Side-chain substitutions in a minibinder against a DUF493 domain protein

The starting design is an 85-residue helical minibinder, modelled against a DUF493 domain-containing protein from Bradymonadales. All structures and binding outcomes described here are computed, not measured.

Target sequence: MTERSSLLDKLKAVHEFPGSYVFKVIGTNSPEFISRVVQAAVIVLGEPSEISISTRESSGGKHLSVTLTVEVHEAEAVLDIYELLRVVEGVRFLL

Starting design: MKKKIEEFIIEIIEEIVKLANKNEPKELIKMLDEFEKFVKESANSSDDDDDDEIDLLIDIFDEVKDLVKDGNFKELEIWAIIIII

The predicted pose of the binder on its target:
């Protein structure tokens, strides 16, 4: 069985779907970075109305932390968003 | 440098999840504060320009503390699962 199938099983064991999920993305302090992060979530969800966004400068002031609160209907959406977020230009760390 | 941060996070993830499962948010916050102190002391012993990496690690711990304070322990558990992969 694939590692993805094992991850999906673990996600379903600890998180209810549908439900709210929080992603935290730390990266480049620029508006383009914010746009790329939002676009990744929109690509998976198809509807921007299910995404709530907040940003803040990190404690060191060199980075931007983007918090996505997303209504996710299935565990696969969480993994798909993480996979897209990992390849966003400017991402330094992903929670 | 990125590899060092990821290895450090992996080493502490199990302890983070353990404390979250015990419903001990104050101990978890205290442990994260101690790790931040350790990271800052390690940077002081370095001659190179690691300010960006130190800031990143501190930022990561700050976001983890926010999840703990907001009661989002399940997200931490999922994150631990995903980062290990």
């Amino acid at each position: 069985m694939t590692e993805r199938s094992s991850l999906l099983d673990k996600l379903k064991a600890v998180h209810e779907f549908p439900g709210s999920y929080v992603f935290k993305v730390i990266g480049t302090n620029s508006p383009e970075f914010i746009s790329r992060v939002v676009q990744a979530a929109v690509i998976v969800l198809g509807e921007p109305s299910e995404i709530s966004i907040s940003t803040r400068e990190s404690s060191g002031g060199k980075h931007l932390s983007v918090t996505l609160t997303v209504e996710v209907h299935e565990a696969e959406a969480v993994l798909d968003i993480y996979e897209l977020l990992r390849v966003v230009e400017g991402v330094r760390f992903l929670l | 440098m990125k590899k060092k941060i990821e290895e450090f996070i992996i080493e502490i993830i199990e302890e983070i999840v353990k404390l979250a499962n015990k419903n001990e948010p104050k101990e978890l916050i205290k442990m994260l504060d101690e790790f931040e102190k350790f990271v800052k002391e390690s940077a002081n012993s370095s001659d190179d320009d690691d300010d960006d990496e130190i800031d990143l690690l501190i930022d990561i711990f700050d976001e983890v503390k926010d999840l703990v304070k907001d009661g989002n322990f399940k997200e931490l558990e999922i994150w631990a699962i995903i980062i290990i992969i």

The binder meets the target mainly through helices 3 and 4. Helix 3 lies across the target's strands, placing Leu56, Ile60, Val64 and Leu67 against them and presenting acidic side chains to target Lys24, Arg56 and Arg92. Helix 4 reaches toward the target's helices, with Ile78 beside target Leu11 and Val14, and Trp79 against target Phe93 and Leu95. Each variant is compared with the parent sequence, meaning the best design up to that point, initially the starting design.

1. Asp62Glu/Glu63Trp gives a much lower predicted affinity, and the complex cannot be modelled reliably. In the parent sequence, Glu63 of helix 3 forms salt bridges with target Lys24 and Arg56 and a hydrogen bond with target Ser65, whereas Asp62 only grazes Arg56. Replacing that carboxylate with a bulky, neutral indole is the likelier cause, although the substitutions are not tested separately.

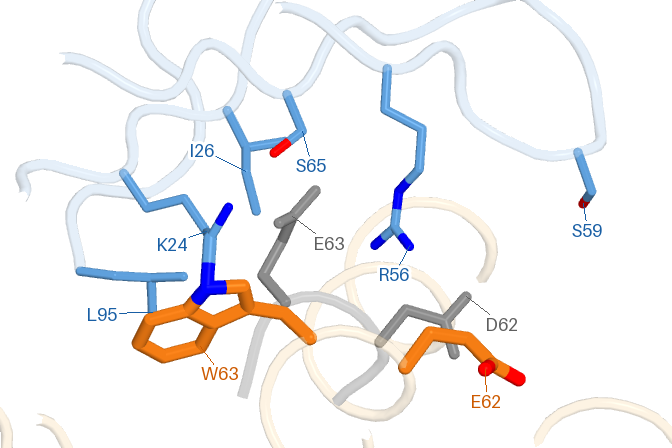
Glu63Trp and Asp62Glu near target Lys24, Arg56 and Ser65, with old side chains in gray, new ones in orange and target residues in blue. Each close-up shows one of several predicted models, with close polar atoms joined by dashes; some don't hold up in repeat predictions, and the text doesn't count them.

2. With Glu63Met/Lys74Ala, predicted affinity is again much lower, and no dependable binding arrangement emerges. Methionine is close to glutamate in size but cannot form salt bridges, which suggests that charge matters at position 63. Shortening Lys74, which rests against target Val14 from helix 4, may also contribute.

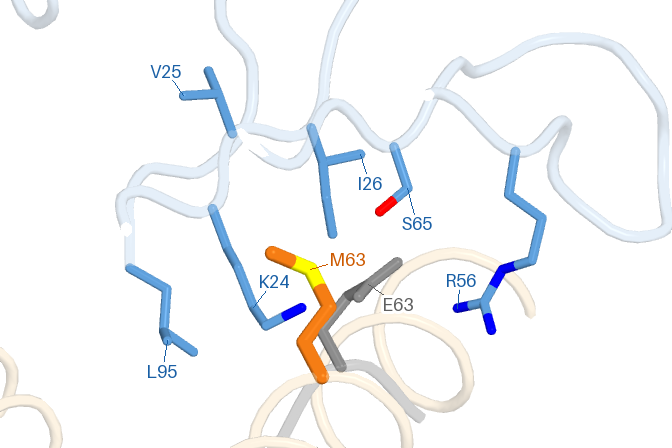
Glu63Met beside target Lys24, Ile26, Arg56 and Ser65.

3. Glu53His/Glu75Met has a lower predicted affinity. Glu53 in helix 3 pairs with target Arg92, but histidine, largely uncharged at neutral pH, makes only marginal contact. In helix 4, Met75 touches target Tyr21 as the glutamate did. The lost salt bridge is therefore the more plausible explanation.

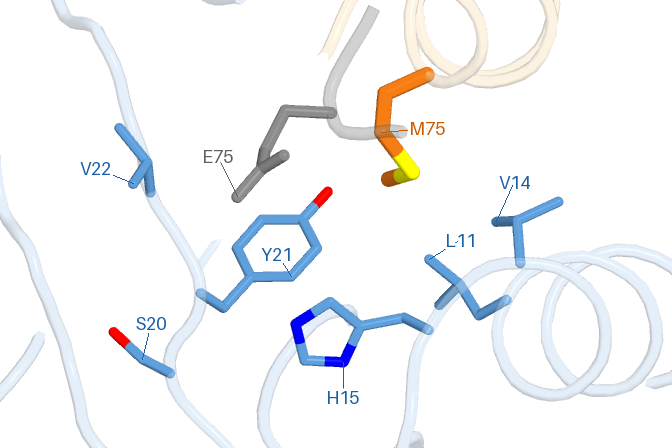
Glu75Met near target Ser20, Tyr21 and Val22.

4. Ile81Tyr/Ile85Phe leaves predicted affinity essentially unchanged. At the binder's C-terminal end, Tyr81 adds target Leu7 to the existing contact with Lys10, and Phe85 reaches target Glu3 as well as Leu7. Binder Glu77 gains a salt bridge to Lys10, while binder Val64 loses touch with target Leu95. Covering more of this edge brings no net benefit, and the parent sequence is retained.

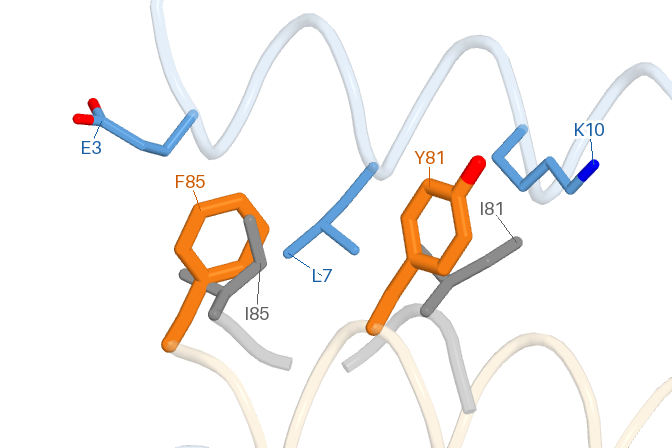
Ile81Tyr and Ile85Phe alongside target Glu3, Leu7 and Lys10.

5. For Ile58Val/Ile83Val, predicted affinity is comparable to that of the parent sequence. Position 58 in helix 3 gives up a faint contact with target Ser59, and position 83 in helix 4 acquires one with target Arg86. Both are peripheral, which probably explains why each can spare a methylene group.

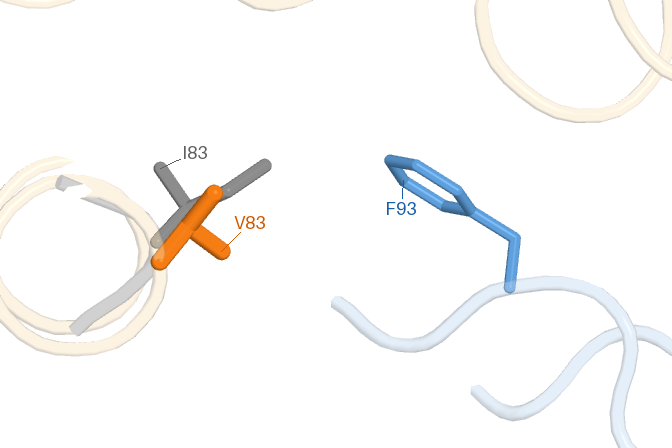
Ile83Val shown with target Phe93.

6. Lys2Asp makes no appreciable difference to predicted affinity. Neither side chain at this helix 1 position engages the target consistently, so the charge reversal has no direct interaction to make or break.

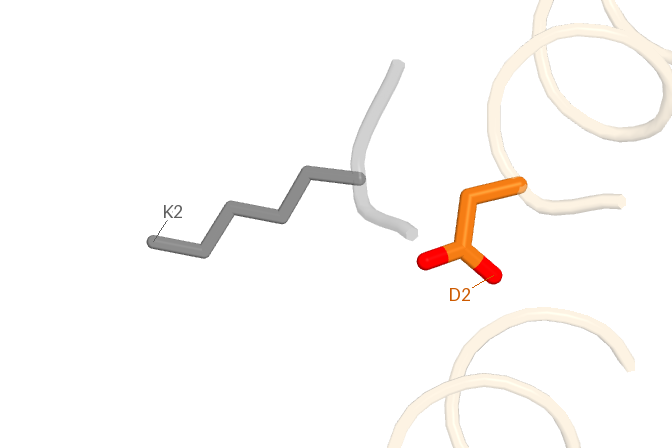
Lys2Asp, with the old binder laid onto the new pose and no target residue near enough to draw.

7. Asp51Arg/Lys74Met also holds predicted affinity level. Asp51 in helix 3 only brushes target Lys62, and the arginine makes no lasting contact. Met74 preserves the contact with target Val14 and extends to His15, suggesting that the hydrocarbon portion of Lys74 serves here and its charge is dispensable.

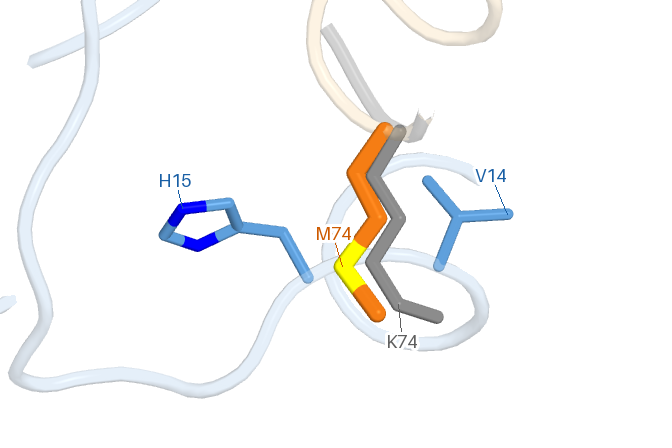
Lys74Met next to target Val14 and His15.

8. After Asp59Tyr, predicted affinity is far lower, and the binder's placement becomes uncertain. Asp59 in helix 3 fits against target Ile26 and Ser58 and hydrogen bonds to target His63. This single substitution isolates the position: the site probably lacks room for an aromatic ring where a short polar group sat.

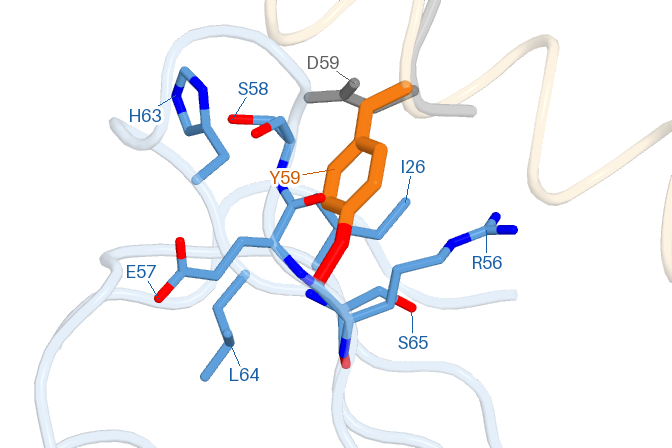
Asp59Tyr among target Ile26, Ser58, His63 and Ser65.

9. Glu63Asp/Glu75Ser yields a predicted affinity similar to that of the parent sequence. Asp63 keeps the salt bridge to target Arg56 and the hydrogen bond to target Ser65, although it now touches target Lys24 without ion pairing. Ser75 still contacts target Tyr21. Set beside variants 1 and 2, this suggests that a carboxylate at position 63 matters more than its exact reach.

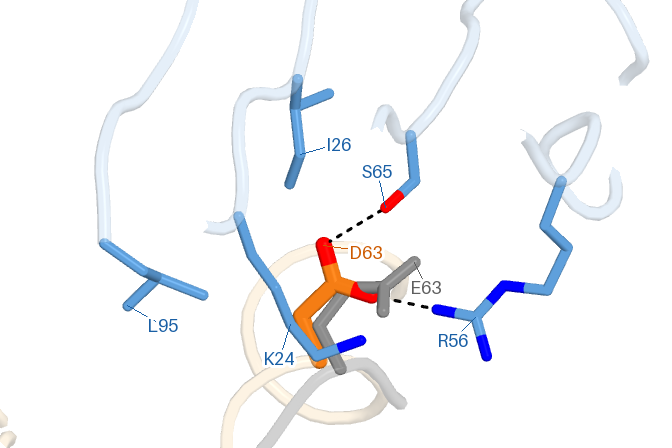
Glu63Asp with target Lys24, Arg56, Ser65 and Leu95.

10. With Ile82Tyr/Ile83Val, predicted affinity scarcely moves. Binder Ile82 in helix 4 lies against target Leu79 and Tyr82. The new tyrosine gives up Leu79 but hydrogen bonds to target Glu83 and Arg86, while binder Val83 stays clear of the target. The polar gains may simply offset the lost hydrophobic contact, and the starting design remains the parent sequence.

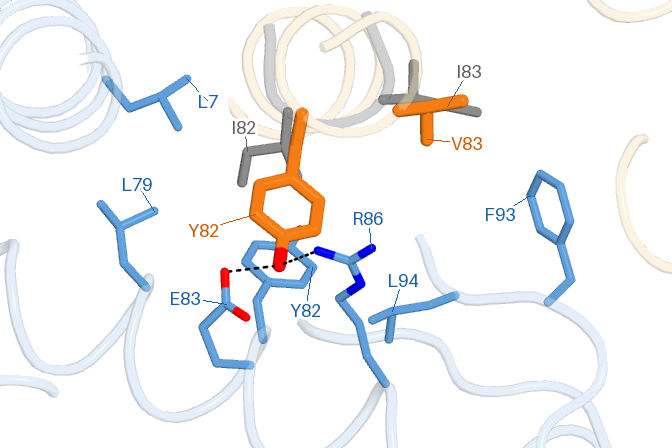
Ile82Tyr and Ile83Val near target Leu79, Tyr82, Glu83 and Arg86.

11. Asp59Asn/Glu75Asn has a higher predicted affinity and becomes the parent sequence. Asn59 retains the fit against target Ile26 and Ser58, but its hydrogen bond goes to target Ser65 instead of His63. Asn75 still touches target Tyr21 and adds a hydrogen bond to the backbone of target Val22, which glutamate, methionine and serine did not make. Binder Asp55 also engages the target loop at Gly60 and Lys62. Short amides, able to donate and accept hydrogen bonds, seem well suited to these strand sites, but neither substitution can be credited alone.

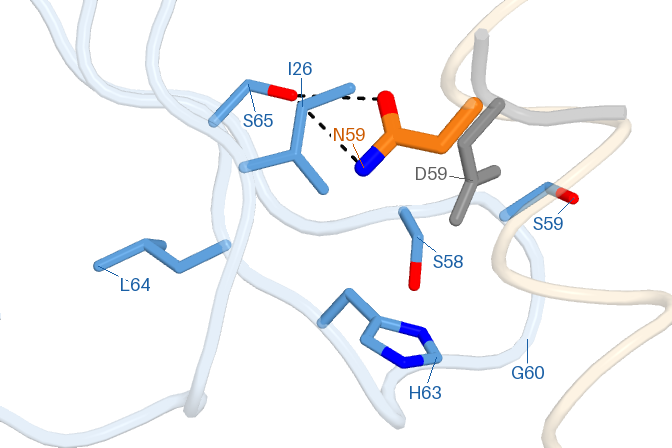
Asp59Asn beside target Ile26, Ser58, His63 and Ser65.

12. Lys65Met/Ile85Gln gives a higher predicted affinity, and both substitutions are carried forward. Position 65 in helix 3 makes no persistent target contact before or after, and the terminal Gln85 touches target Leu7 as isoleucine did. Elsewhere, binder Asp66 gains a salt bridge to target Lys24, Ile9 replaces Ile13 against target Phe93, and binder Lys2 approaches the like-charged target Arg92. The substituted residues' own contacts do not explain the improvement.

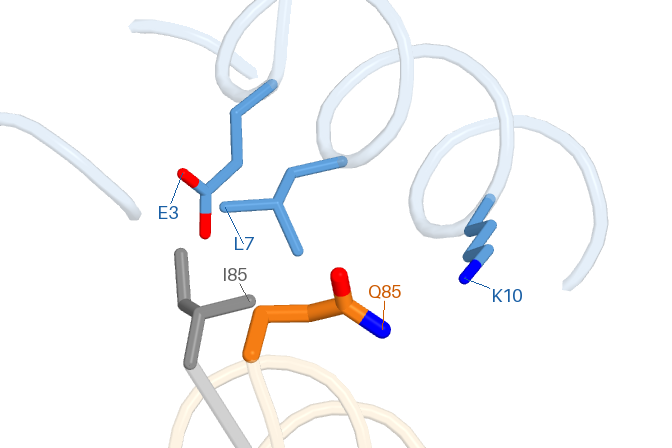
Ile85Gln near target Glu3, Leu7 and Lys10.

13. With Ile78Phe, predicted affinity is lower. Ile78 in helix 4 nestles among target Leu11, Val14, His15 and Tyr21. Phenylalanine reaches further, to target Phe17 and Val78, but both it and binder Lys74 lose contact with Val14. The pocket appears to suit the shape of isoleucine better than that of a larger, flat ring.

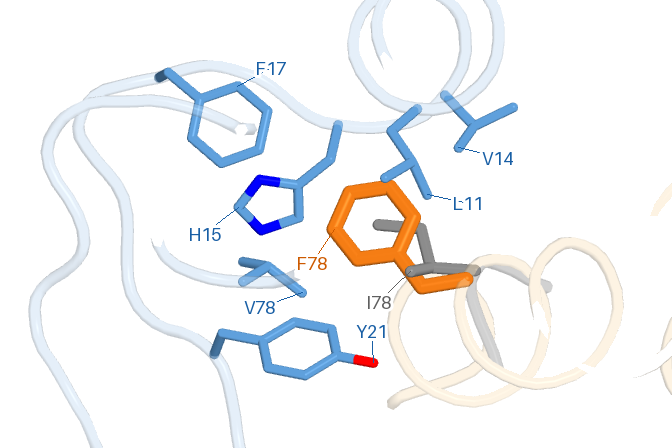
Ile78Phe surrounded by target Leu11, Val14, His15, Phe17 and Tyr21.

14. Glu63Arg/Ile78Val results in a much lower predicted affinity, and the binder settles in a different position. Arg63 abandons target Lys24, Arg56 and Ser65, instead hydrogen bonding to target Tyr21 and the backbone of Val22 and Leu95. The smaller Val78 no longer reaches target His15 or Tyr21, and binder Glu53 loses its salt bridge to target Arg92. Repulsion between Arg63 and the basic patch is a likely cause, possibly compounded by an underfilled pocket.

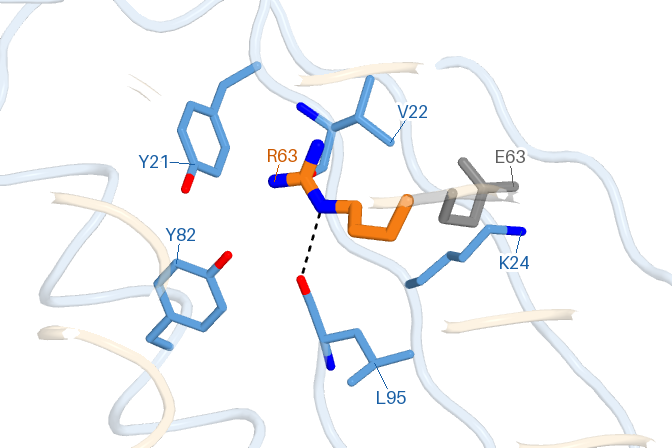
Glu63Arg near target Tyr21, Val22, Lys24 and Leu95, with the old binder laid onto the new pose.

15. Asp52Ala has little effect on predicted affinity and is not adopted. The substitution removes a hydrogen bond to target His63 and a salt bridge to target Arg92, leaving only glancing contacts. Neighbouring binder Glu53 also pairs with Arg92, which may make Asp52 redundant: a salt bridge seen in a model is not necessarily one the complex depends on.

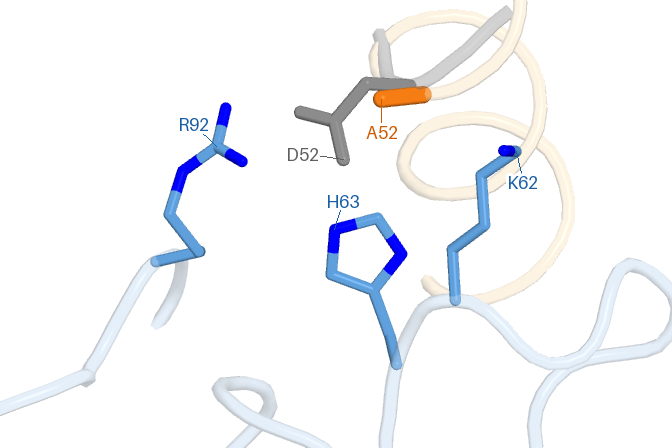
Asp52Ala beside target Lys62, His63 and Arg92.

16. For Ile13Val, predicted affinity is higher, and the variant becomes the parent sequence. Ile13 in helix 1 only skims target Leu95, and valine withdraws from the interface. Binder Lys2 is no longer close to target Arg92, so a small adjustment of helix 1 may relieve repulsion. Position 13's own contacts offer no clear explanation.

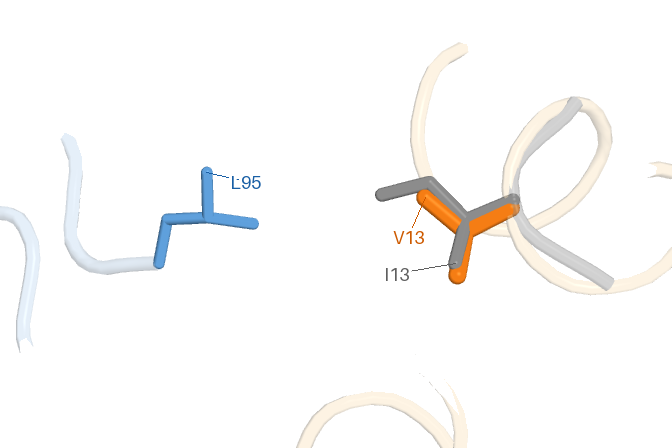
Ile13Val shown with target Leu95.

17. Ile78Lys/Trp79Phe has a far lower predicted affinity. Lys78 loses isoleucine's contacts with target Leu11, Val14, His15 and Tyr21, and instead puts a charged side chain beside the hydrophobic target Phe23 and Val78. Phe79 stays against target Phe93 and Leu95 but, lacking the indole NH, drops the hydrogen bond to the backbone of target Leu94. Binder Asn75 also loses contact with Tyr21. Either substitution could account for the decline.

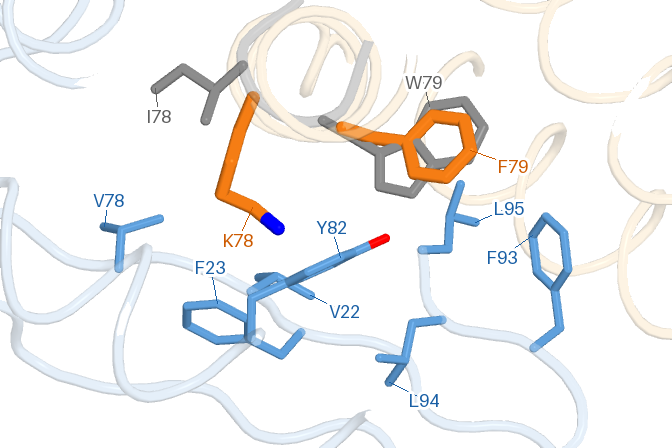
Ile78Lys and Trp79Phe among target Phe23, Val78, Phe93, Leu94 and Leu95.

The best design overall is variant 16, which carries Ile13Val/Asp59Asn/Lys65Met/Glu75Asn/Ile85Gln. Its predicted affinity is much higher than that of the starting design, and its interface is modelled with confidence.

Final design: MKKKIEEFIIEIVEEIVKLANKNEPKELIKMLDEFEKFVKESANSSDDDDDDEIDLLINIFDEVMDLVKDGNFKNLEIWAIIIIQ

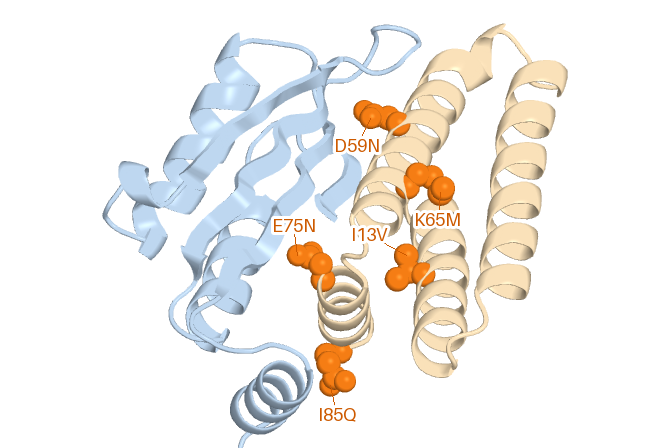
The final complex, with the target in pale blue, the binder in pale orange and side chains that differ from the start as orange spheres.

For this target, the predictions favor a binder that combines an acidic helix 3 with a closely fitted hydrophobic helix 4. Position 63 calls for glutamate or aspartate facing target Lys24, Arg56 and Ser65, with Asp66 alongside. An acid at position 53 appears useful against target Arg92, whereas the one at 52 is expendable. Asparagines at 59 and 75, tested together, are favored for the sites near target Ile26 and Val22. Isoleucine is the preferred residue tried at 78, in the pocket lined by target Leu11, Val14, His15 and Tyr21. Trp79 supplies both hydrophobic contact and a backbone hydrogen bond at the target's last strand, though its contribution is not isolated.

The predictions disfavor an aromatic ring at 59 or 78, and every variant with a neutral or positive residue at 63, or with valine or lysine at 78, fares much worse. Larger rings at 81, 82 and 85 are tolerated but bring no expected gain. Positions at the margin of the interface, such as 13, remain worth exploring, since a small change there can raise predicted affinity without making a new contact of its own.